The target is a Ner winged helix-turn-helix DNA-binding domain-containing protein from Nitrobacteraceae: MIPQGWHRADVVAAIHKRNTSLAELARNNGLADATLRAALSYPRKPSNEIIADFLGKNLHELWPHWFDSEGNLIVKTRTRSAAQRSTQKRTAKLSPTGGRV

The starting binder is an antibody Fv: VH: QVQLQESGPGLVKPSETLSLTCTVSGFSISTNPWHWVRQAPGKGLEWLGVIRHSGSANYNTPFTSRLTISVDTSKNQFSLKLSSVTAADTAVYYCARRDGTYLDHWGQGTLVTVSS VL: EIVLTQSPDFQSVTPKEKVTITCRASQSVYNNLHWYQQKPDQSPKLLIKHVSQLESGIPSRFSGSGSGTDFTLTINSLEAEDAATYYCQQNLPGGMTFGQGTKLEIK

In silico complex, binder last:
Amino acid sequence: MIPQGWHRADVVAAIHKRNTSLAELARNNGLADATLRAALSYPRKPSNEIIADFLGKNLHELWPHWFDSEGNLIVKTRTRSAAQRSTQKRTAKLSPTGGRV
Amino acid sequence: QVQLQESGPGLVKPSETLSLTCTVSGFSISTNPWHWVRQAPGKGLEWLGVIRHSGSANYNTPFTSRLTISVDTSKNQFSLKLSSVTAADTAVYYCARRDGTYLDHWGQGTLVTVSS
Amino acid sequence: EIVLTQSPDFQSVTPKEKVTITCRASQSVYNNLHWYQQKPDQSPKLLIKHVSQLESGIPSRFSGSGSGTDFTLTINSLEAEDAATYYCQQNLPGGMTFGQGTKLEIK
Repeated sequence: MIPQGWHRADVVAAIHKRNTSLAELARNNGLADATLRAALSYPRKPSNEIIADFLGKNLHELWPHWFDSEGNLIVKTRTRSAAQRSTQKRTAKLSPTGGRV
Repeated sequence: QVQLQESGPGLVKPSETLSLTCTVSGFSISTNPWHWVRQAPGKGLEWLGVIRHSGSANYNTPFTSRLTISVDTSKNQFSLKLSSVTAADTAVYYCARRDGTYLDHWGQGTLVTVSS
Repeated sequence: EIVLTQSPDFQSVTPKEKVTITCRASQSVYNNLHWYQQKPDQSPKLLIKHVSQLESGIPSRFSGSGSGTDFTLTINSLEAEDAATYYCQQNLPGGMTFGQGTKLEIK
């Protein structure tokens, strides 16, 4: 069964309940302030791993539509329209919507 | 309040397996990662590893061949097995909860002595 | 592995005096540096998180400072109950490490 995944607001709230922010967590990992927040909208495995480890979760639990049960980015091999050509990065969008897939 | 309690045999023979369980009360094990840390008599703290409720674990490098950490979410417990022990494994063993990057709750510790 | 080196290893201190303990990381840990107090025969207790944030219930005589690789724990007016061993700790990706500890005793 694929878990439901977490809404981006729930991820942010969980971070805030630990008396920090995604910007502060980014700085504490040597990243620019917005880097982790951006990973809530588009998969960036290194950034998503920092959030998941901080919360004590795995990638699939938080973002099951971006990362498979082994934590690997779900490859963009599905049919897509010509208007949605993906980037070459592993962070290529699986969906045009932000936050959740 | 969150409480952690280590349990298991206090005496283990050389070459055998050290086995400990941490029972968590007042808090769900599913919400945080959980750590094992040990302290040899008169020495400092040594991190052993971490487990998440998913069963995913990471181990300190020197222990990767001998150490297994496991979780039983239905019992709100996590456990440690350290195989092929020697006298160098004599220590107080602590379980601890991680919040973010720090350990905010610790068990009382249990002394395990490795001796013939 | 990120090595944390504390100084001094041991210090004998008079009550009411200011005490400074240092922790140096072998590479930057940014603000991922935390301090613990361990009294004799007790478990470690979290004192300070993220360099300078006091844990709830910790007396204000404790403070922390620093960044990157160099960090300091300060006790502004030592009390007898502060006799303990103090550890710094980091947990960047790649694993958790502790300093070797600094033992404080009361003269």

Numbering is sequential along each chain, and binder residues are marked heavy or light. Every structure here is predicted, and each effect comes from comparing computed interfaces rather than from measurement.

The site is a largely polar surface of helices and loops. Heavy Arg52 and Arg98 form salt bridges with target Asp53, and heavy Asp99 forms one with target Arg18. Other heavy residues reach target Gly56, Lys57, Asn58 and Glu61, while the light chain covers target Asn28, Asn29 and Gly30.

## Step 1: heavy 32

Replacing heavy asparagine 32 with tyrosine is expected to hurt. The asparagine only grazes target Arg18, yet with tyrosine the complex has no reliable arrangement. There may be too little room for a ring.

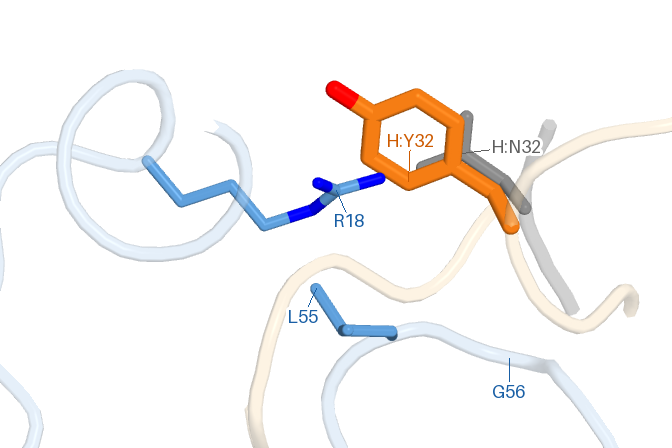
Heavy asparagine 32 to tyrosine, overlaid on the earlier pose, with the old side chain gray, the new one orange, and target Arg18, Leu55 and Gly56 blue. Here and below, any dashes link polar atoms that lie close in one sampled model; the discussion ignores those that don't recur across predictions.

## Step 2: heavy 102, light 93

Heavy tyrosine 102 to phenylalanine with light proline 93 to glutamate is expected to hurt. The tyrosine has no consistent target contact, and the proline just brushes target Asn29. The variant's placement is uncertain, and neither replacement can be blamed alone.

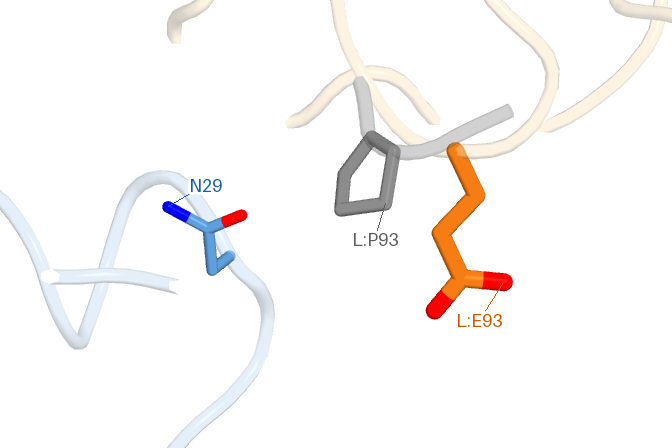
Light proline 93 to glutamate, overlaid on the earlier pose, with target Asn29.

## Step 3: heavy 31

Heavy threonine 31 to aspartate is expected to make little difference. A backbone hydrogen bond to target Arg18 gives way to glancing contact with target Arg18 and Leu55. Attraction between the new acid and the arginine may offset the loss. The start remains the running best.

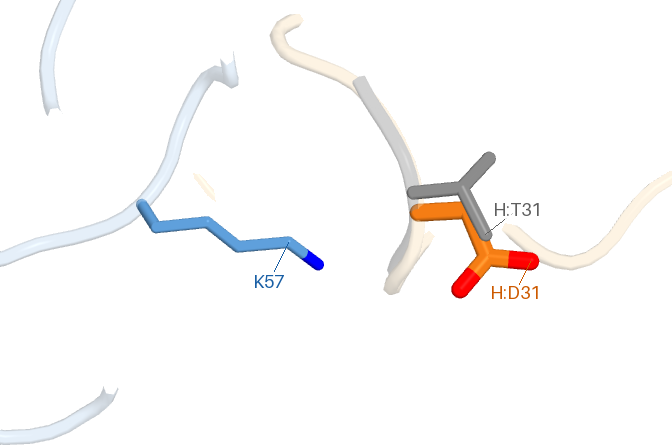
Heavy threonine 31 to aspartate, with target Lys57.

## Step 4: heavy 53 and 100

Together, heavy histidine 53 to phenylalanine and heavy glycine 100 to tyrosine are expected to hurt. Phenylalanine cannot reproduce the histidine's hydrogen bond to target Glu61, and tyrosine adds bulk where the glycine skims target Arg18 and Phe54. Either could explain why no dependable pose emerges.

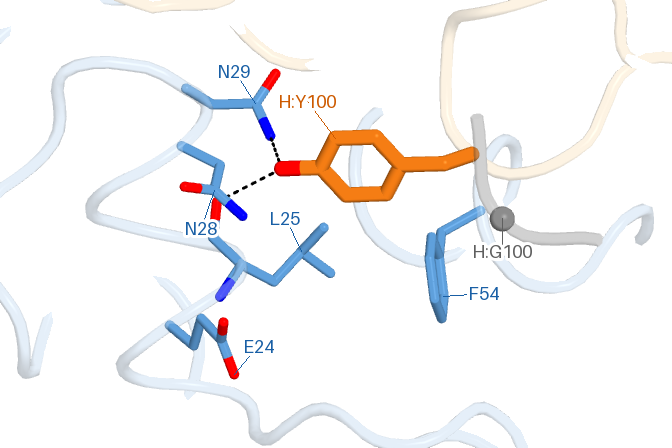
Heavy glycine 100 to tyrosine, with target Glu24, Leu25, Asn28, Asn29 and Phe54.

## Step 5: heavy 99, light 53

Heavy aspartate 99 to glutamate plus light glutamine 53 to asparagine is expected to hurt. The aspartate pairs with target Arg18, while the glutamine hardly reaches target Glu24. Both replacements keep their chemistry and alter only length, yet the pose becomes uncertain.

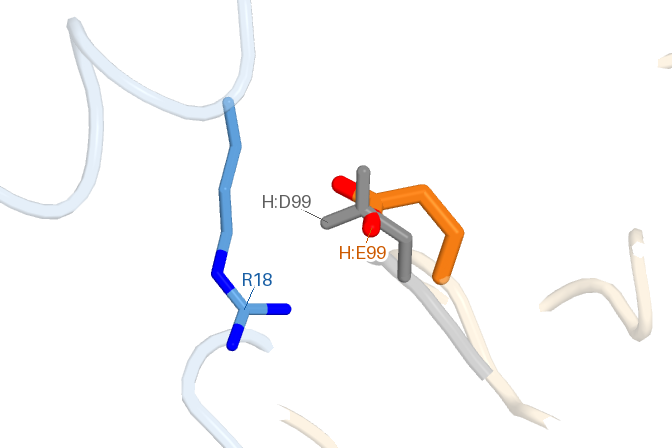
Heavy aspartate 99 to glutamate, with target Arg18.

## Step 6: light 91

Light asparagine 91 to glutamine is expected to help greatly, and this variant becomes the running best. The asparagine has no steady partner on the target, whereas glutamine hydrogen bonds to target Asp53, probably because its extra methylene brings the amide within reach.

The pose also shifts. Light Asn31 now rests against target Asn28 and bonds with it backbone to backbone. Heavy Arg52 loses its salt bridge to target Asp53 but gains contact with target Lys57. Heavy His53 and Ser54 give up their hydrogen bonds to target Glu61 and Asn58, respectively.

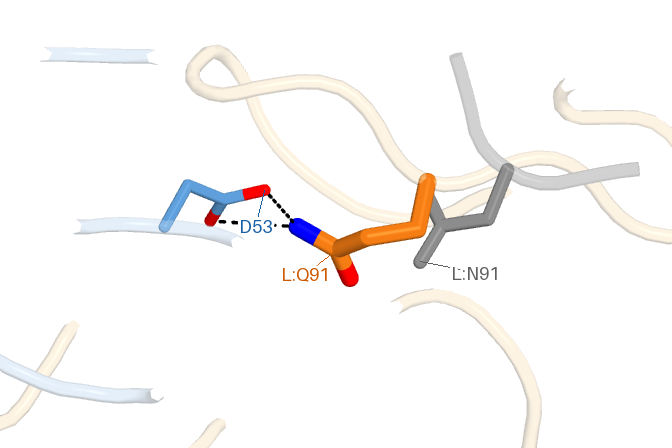
Light asparagine 91 to glutamine, with target Asp53.

## Step 7: heavy 98, light 30

Combining heavy arginine 98 to lysine with light tyrosine 30 to alanine is expected to hurt badly. The arginine holds target Asp53 by both carboxylate and backbone, and the tyrosine lies across target Asn29 and Gly30. With guanidinium and ring both gone, the binder cannot be placed reliably.

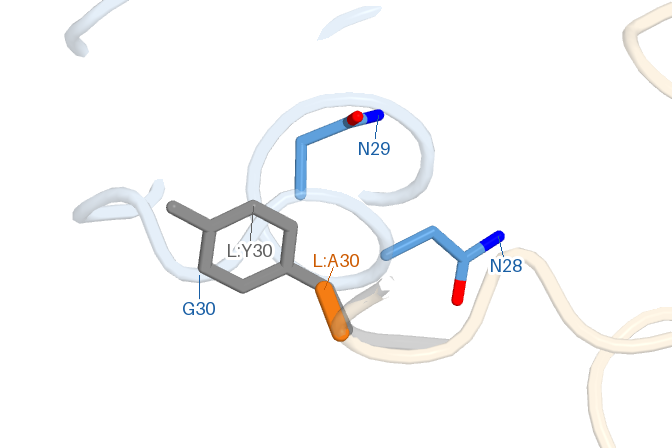
Light tyrosine 30 to alanine, overlaid on the earlier pose, with target Asn28, Asn29 and Gly30.

## Step 8: heavy 31, light 30

Heavy threonine 31 to valine and light tyrosine 30 to lysine are jointly expected to hurt severely. The pose is unresolved. Valine could in principle keep the threonine's backbone bond to target Arg18, while lysine offers no flat face for target Asn29 and Gly30, but their separate effects are unknown.

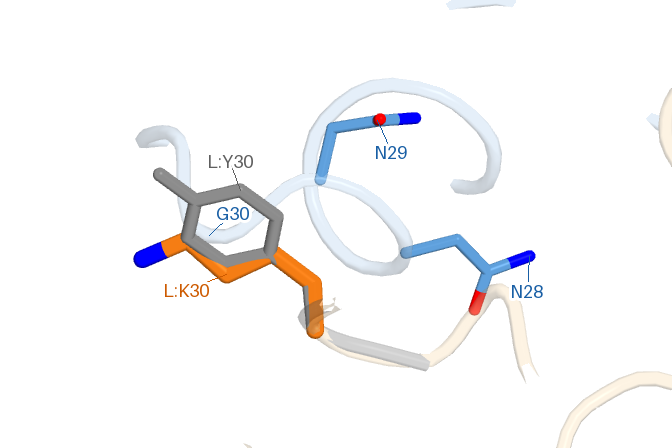
Light tyrosine 30 to lysine, overlaid on the earlier pose, with target Asn28, Asn29 and Gly30.

## Step 9: heavy 32

On the current running best, heavy asparagine 32 to tyrosine is expected to hurt a great deal. The asparagine still sits at the edge of target Arg18, and tyrosine again leaves the pose in doubt, consistent with crowding.

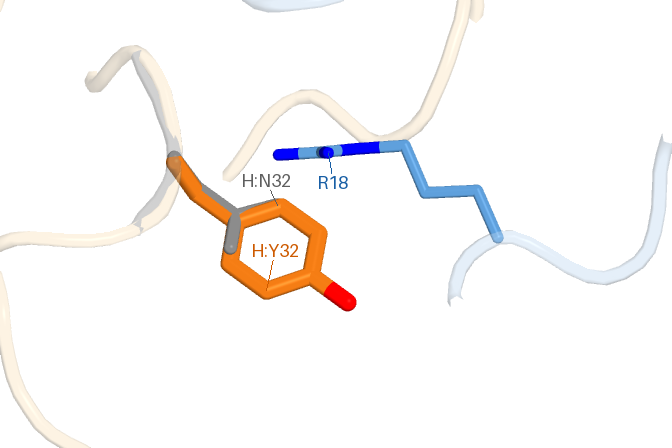
Heavy asparagine 32 to tyrosine, overlaid on the earlier pose, with target Arg18.

## Step 10: heavy 98

Made alone, heavy arginine 98 to lysine is expected to hurt sharply. The arginine's salt bridge and hydrogen bond to target Asp53 give way to an uncertain interface. Positive charge is apparently insufficient, perhaps because lysine lacks the broad, planar set of donors that arginine offers.

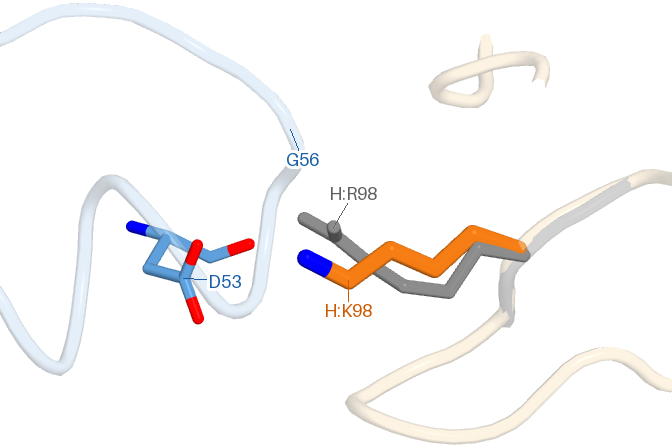
Heavy arginine 98 to lysine, overlaid on the earlier pose, with target Asp53 and Gly56.

## Step 11: heavy 98, light 31

Heavy arginine 98 to asparagine, paired with light asparagine 31 to serine, is expected to hurt greatly. A short neutral amide cannot form the salt bridge to target Asp53, and serine has less surface to lay against target Asn28. No trustworthy pose results.

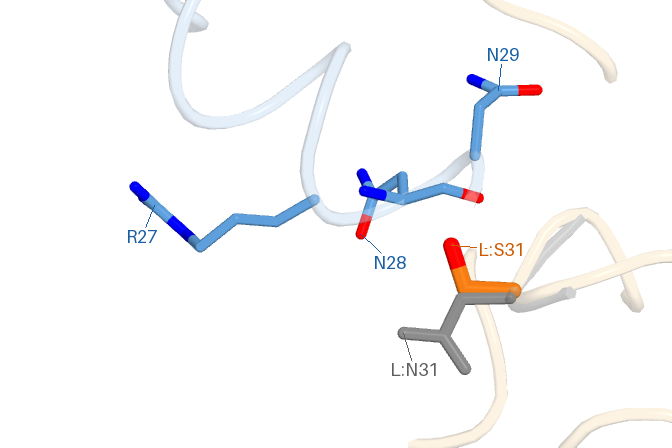
Light asparagine 31 to serine, overlaid on the earlier pose, with target Arg27, Asn28 and Asn29.

## Step 12: light 93

Changing light proline 93 to histidine is expected to hurt badly. In the running best, the proline nestles against target Glu49 and Asp53; with histidine, the arrangement is unclear. The compact ring may both fit this helical surface and hold its own loop in shape.

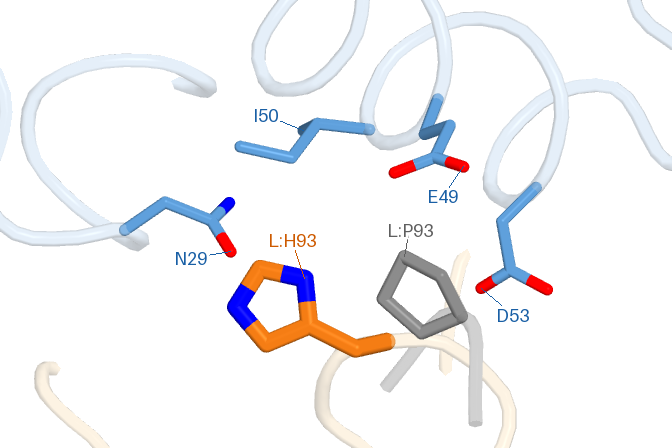
Light proline 93 to histidine, with target Asn29, Glu49, Ile50 and Asp53.

## Step 13: light 31

Light asparagine 31 to arginine is expected to help, and it joins light Gln91 in the running best. Arginine keeps the same backbone bond and packing with target Asn28, while light Asn32 loses its hydrogen bond to that residue's backbone. These contacts do not explain the gain.

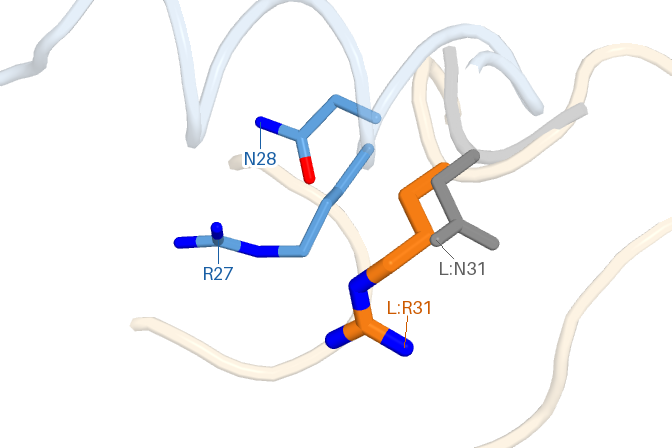
Light asparagine 31 to arginine, with target Arg27 and Asn28.

## Step 14: heavy 56 and 98

Heavy serine 56 to alanine with heavy arginine 98 to tyrosine is expected to hurt severely. The serine scarcely meets target Asn58, whereas the arginine gives target Asp53 a charged partner that tyrosine cannot supply. The unsettled pose fits the other heavy 98 replacements, though alanine may contribute.

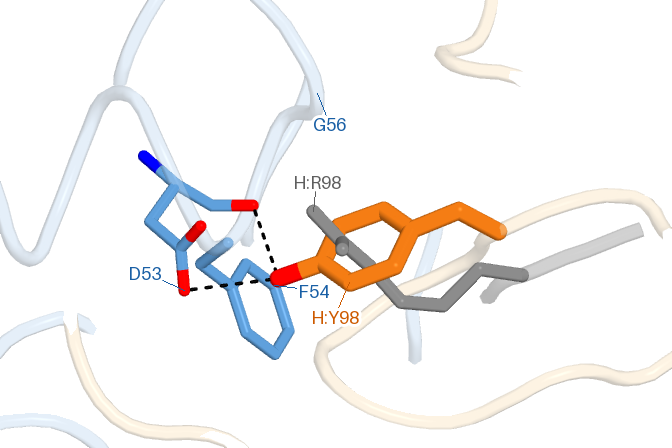
Heavy arginine 98 to tyrosine, with target Asp53, Phe54 and Gly56.

## Step 15: heavy 100

By itself, heavy glycine 100 to tyrosine is expected to hurt greatly. The glycine lightly touches target Arg18, Asp53 and Phe54, and the variant has no reliable pose. The loop may need glycine's small size or its backbone freedom.

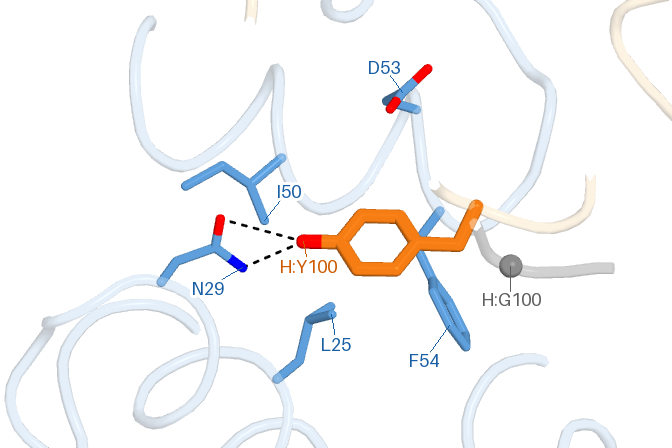
Heavy glycine 100 to tyrosine, with target Leu25, Asn29, Ile50, Asp53 and Phe54.

## Step 16: heavy 56, light 92

The pairing of heavy serine 56 to threonine and light leucine 92 to phenylalanine is expected to hurt. Threonine turns a faint contact with target Asn58 into a hydrogen bond. Phenylalanine keeps the leucine's slight touch on target Asp53 but loses that on target Asn29. The pose shifts, possibly costing more than the new bond returns.

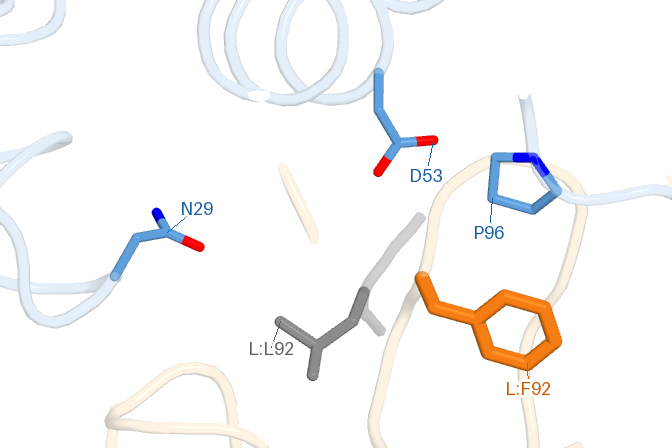
Light leucine 92 to phenylalanine, with target Asn29, Asp53 and Pro96.

## Step 17: heavy 98

With light Arg31 in place, heavy arginine 98 to lysine is expected to hurt badly. Here lysine keeps both the salt bridge and the bond to the backbone of target Asp53. However, heavy His53 loses a hydrogen bond and packing with target Lys57, and light Pro93 loses its packing against target Asp53. Arginine's geometry may therefore support the surrounding interface.

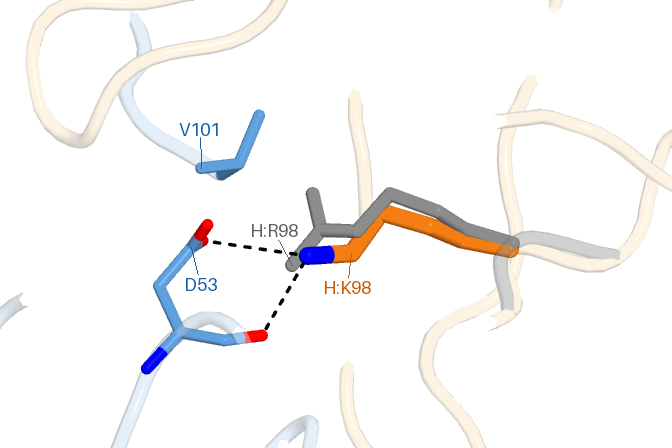
Heavy arginine 98 to lysine, with the earlier binder overlaid on the new pose, and target Asp53 and Val101.

## Step 18: heavy 31 and 99

Heavy threonine 31 to aspartate and heavy aspartate 99 to tryptophan are together expected to help, and both are carried forward. Heavy Asp31 keeps the backbone bond to target Arg18. Tryptophan trades the salt bridge with that arginine for packing, plausibly a cation–π interaction, and heavy Asn32 gains a hydrogen bond to it. Heavy Asp31 alone changes little in step 3, but that is a different background, so the credit stays with the pair.

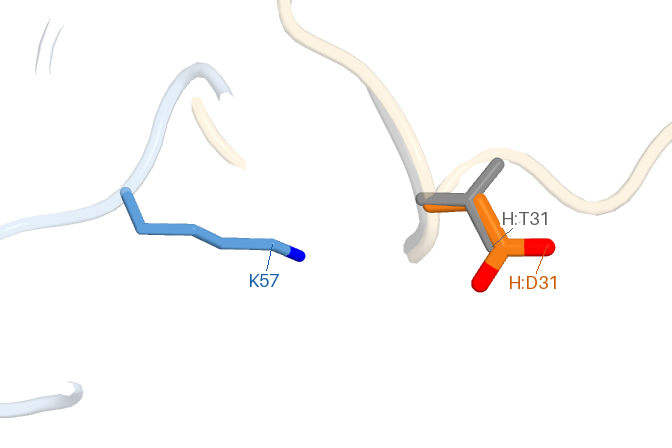
Heavy threonine 31 to aspartate, with target Lys57.

## What the predictions favor

The best design overall carries heavy Asp31 and Trp99 with light Arg31 and Gln91, and its predicted interface is confident and far better than the start's: VH: QVQLQESGPGLVKPSETLSLTCTVSGFSISDNPWHWVRQAPGKGLEWLGVIRHSGSANYNTPFTSRLTISVDTSKNQFSLKLSSVTAADTAVYYCARRWGTYLDHWGQGTLVTVSS VL: EIVLTQSPDFQSVTPKEKVTITCRASQSVYRNLHWYQQKPDQSPKLLIKHVSQLESGIPSRFSGSGSGTDFTLTINSLEAEDAATYYCQQQLPGGMTFGQGTKLEIK

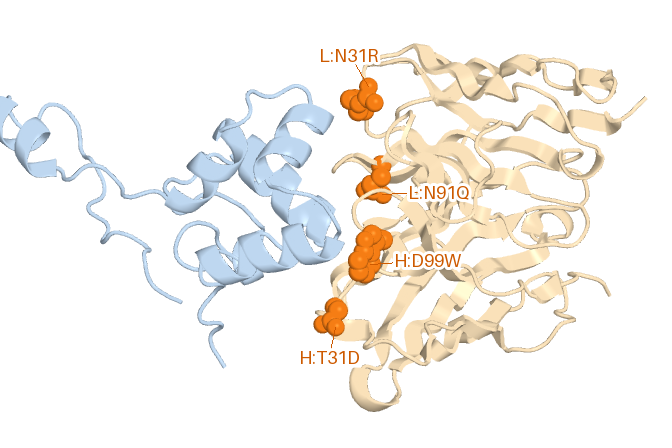
The whole final complex, with the target pale blue, the binder pale orange, and side chains that differ from the start as orange spheres.

The predictions favor surrounding target Asp53 with arginine at heavy 98, a glutamine long enough to reach it at light 91, and a compact proline at light 93. At target Arg18, they favor the combination of an aromatic face from heavy Trp99, a small amide from heavy Asn32 and a backbone bond from heavy Asp31. Target Asn28 to Gly30 is covered by light Tyr30, Arg31, Asn32 and His50. There, arginine is preferred to asparagine at light 31, while support for the tyrosine comes only from paired replacements. Heavy Ser30, Pro33 and Arg52 complete the interface at target Gly56 and Lys57.

The predictions disfavor bulky rings at heavy 32, heavy 100 and light 93, even where the existing contact looks minor. They also disfavor every variant tried that gives up heavy Arg98, including those that keep its charge.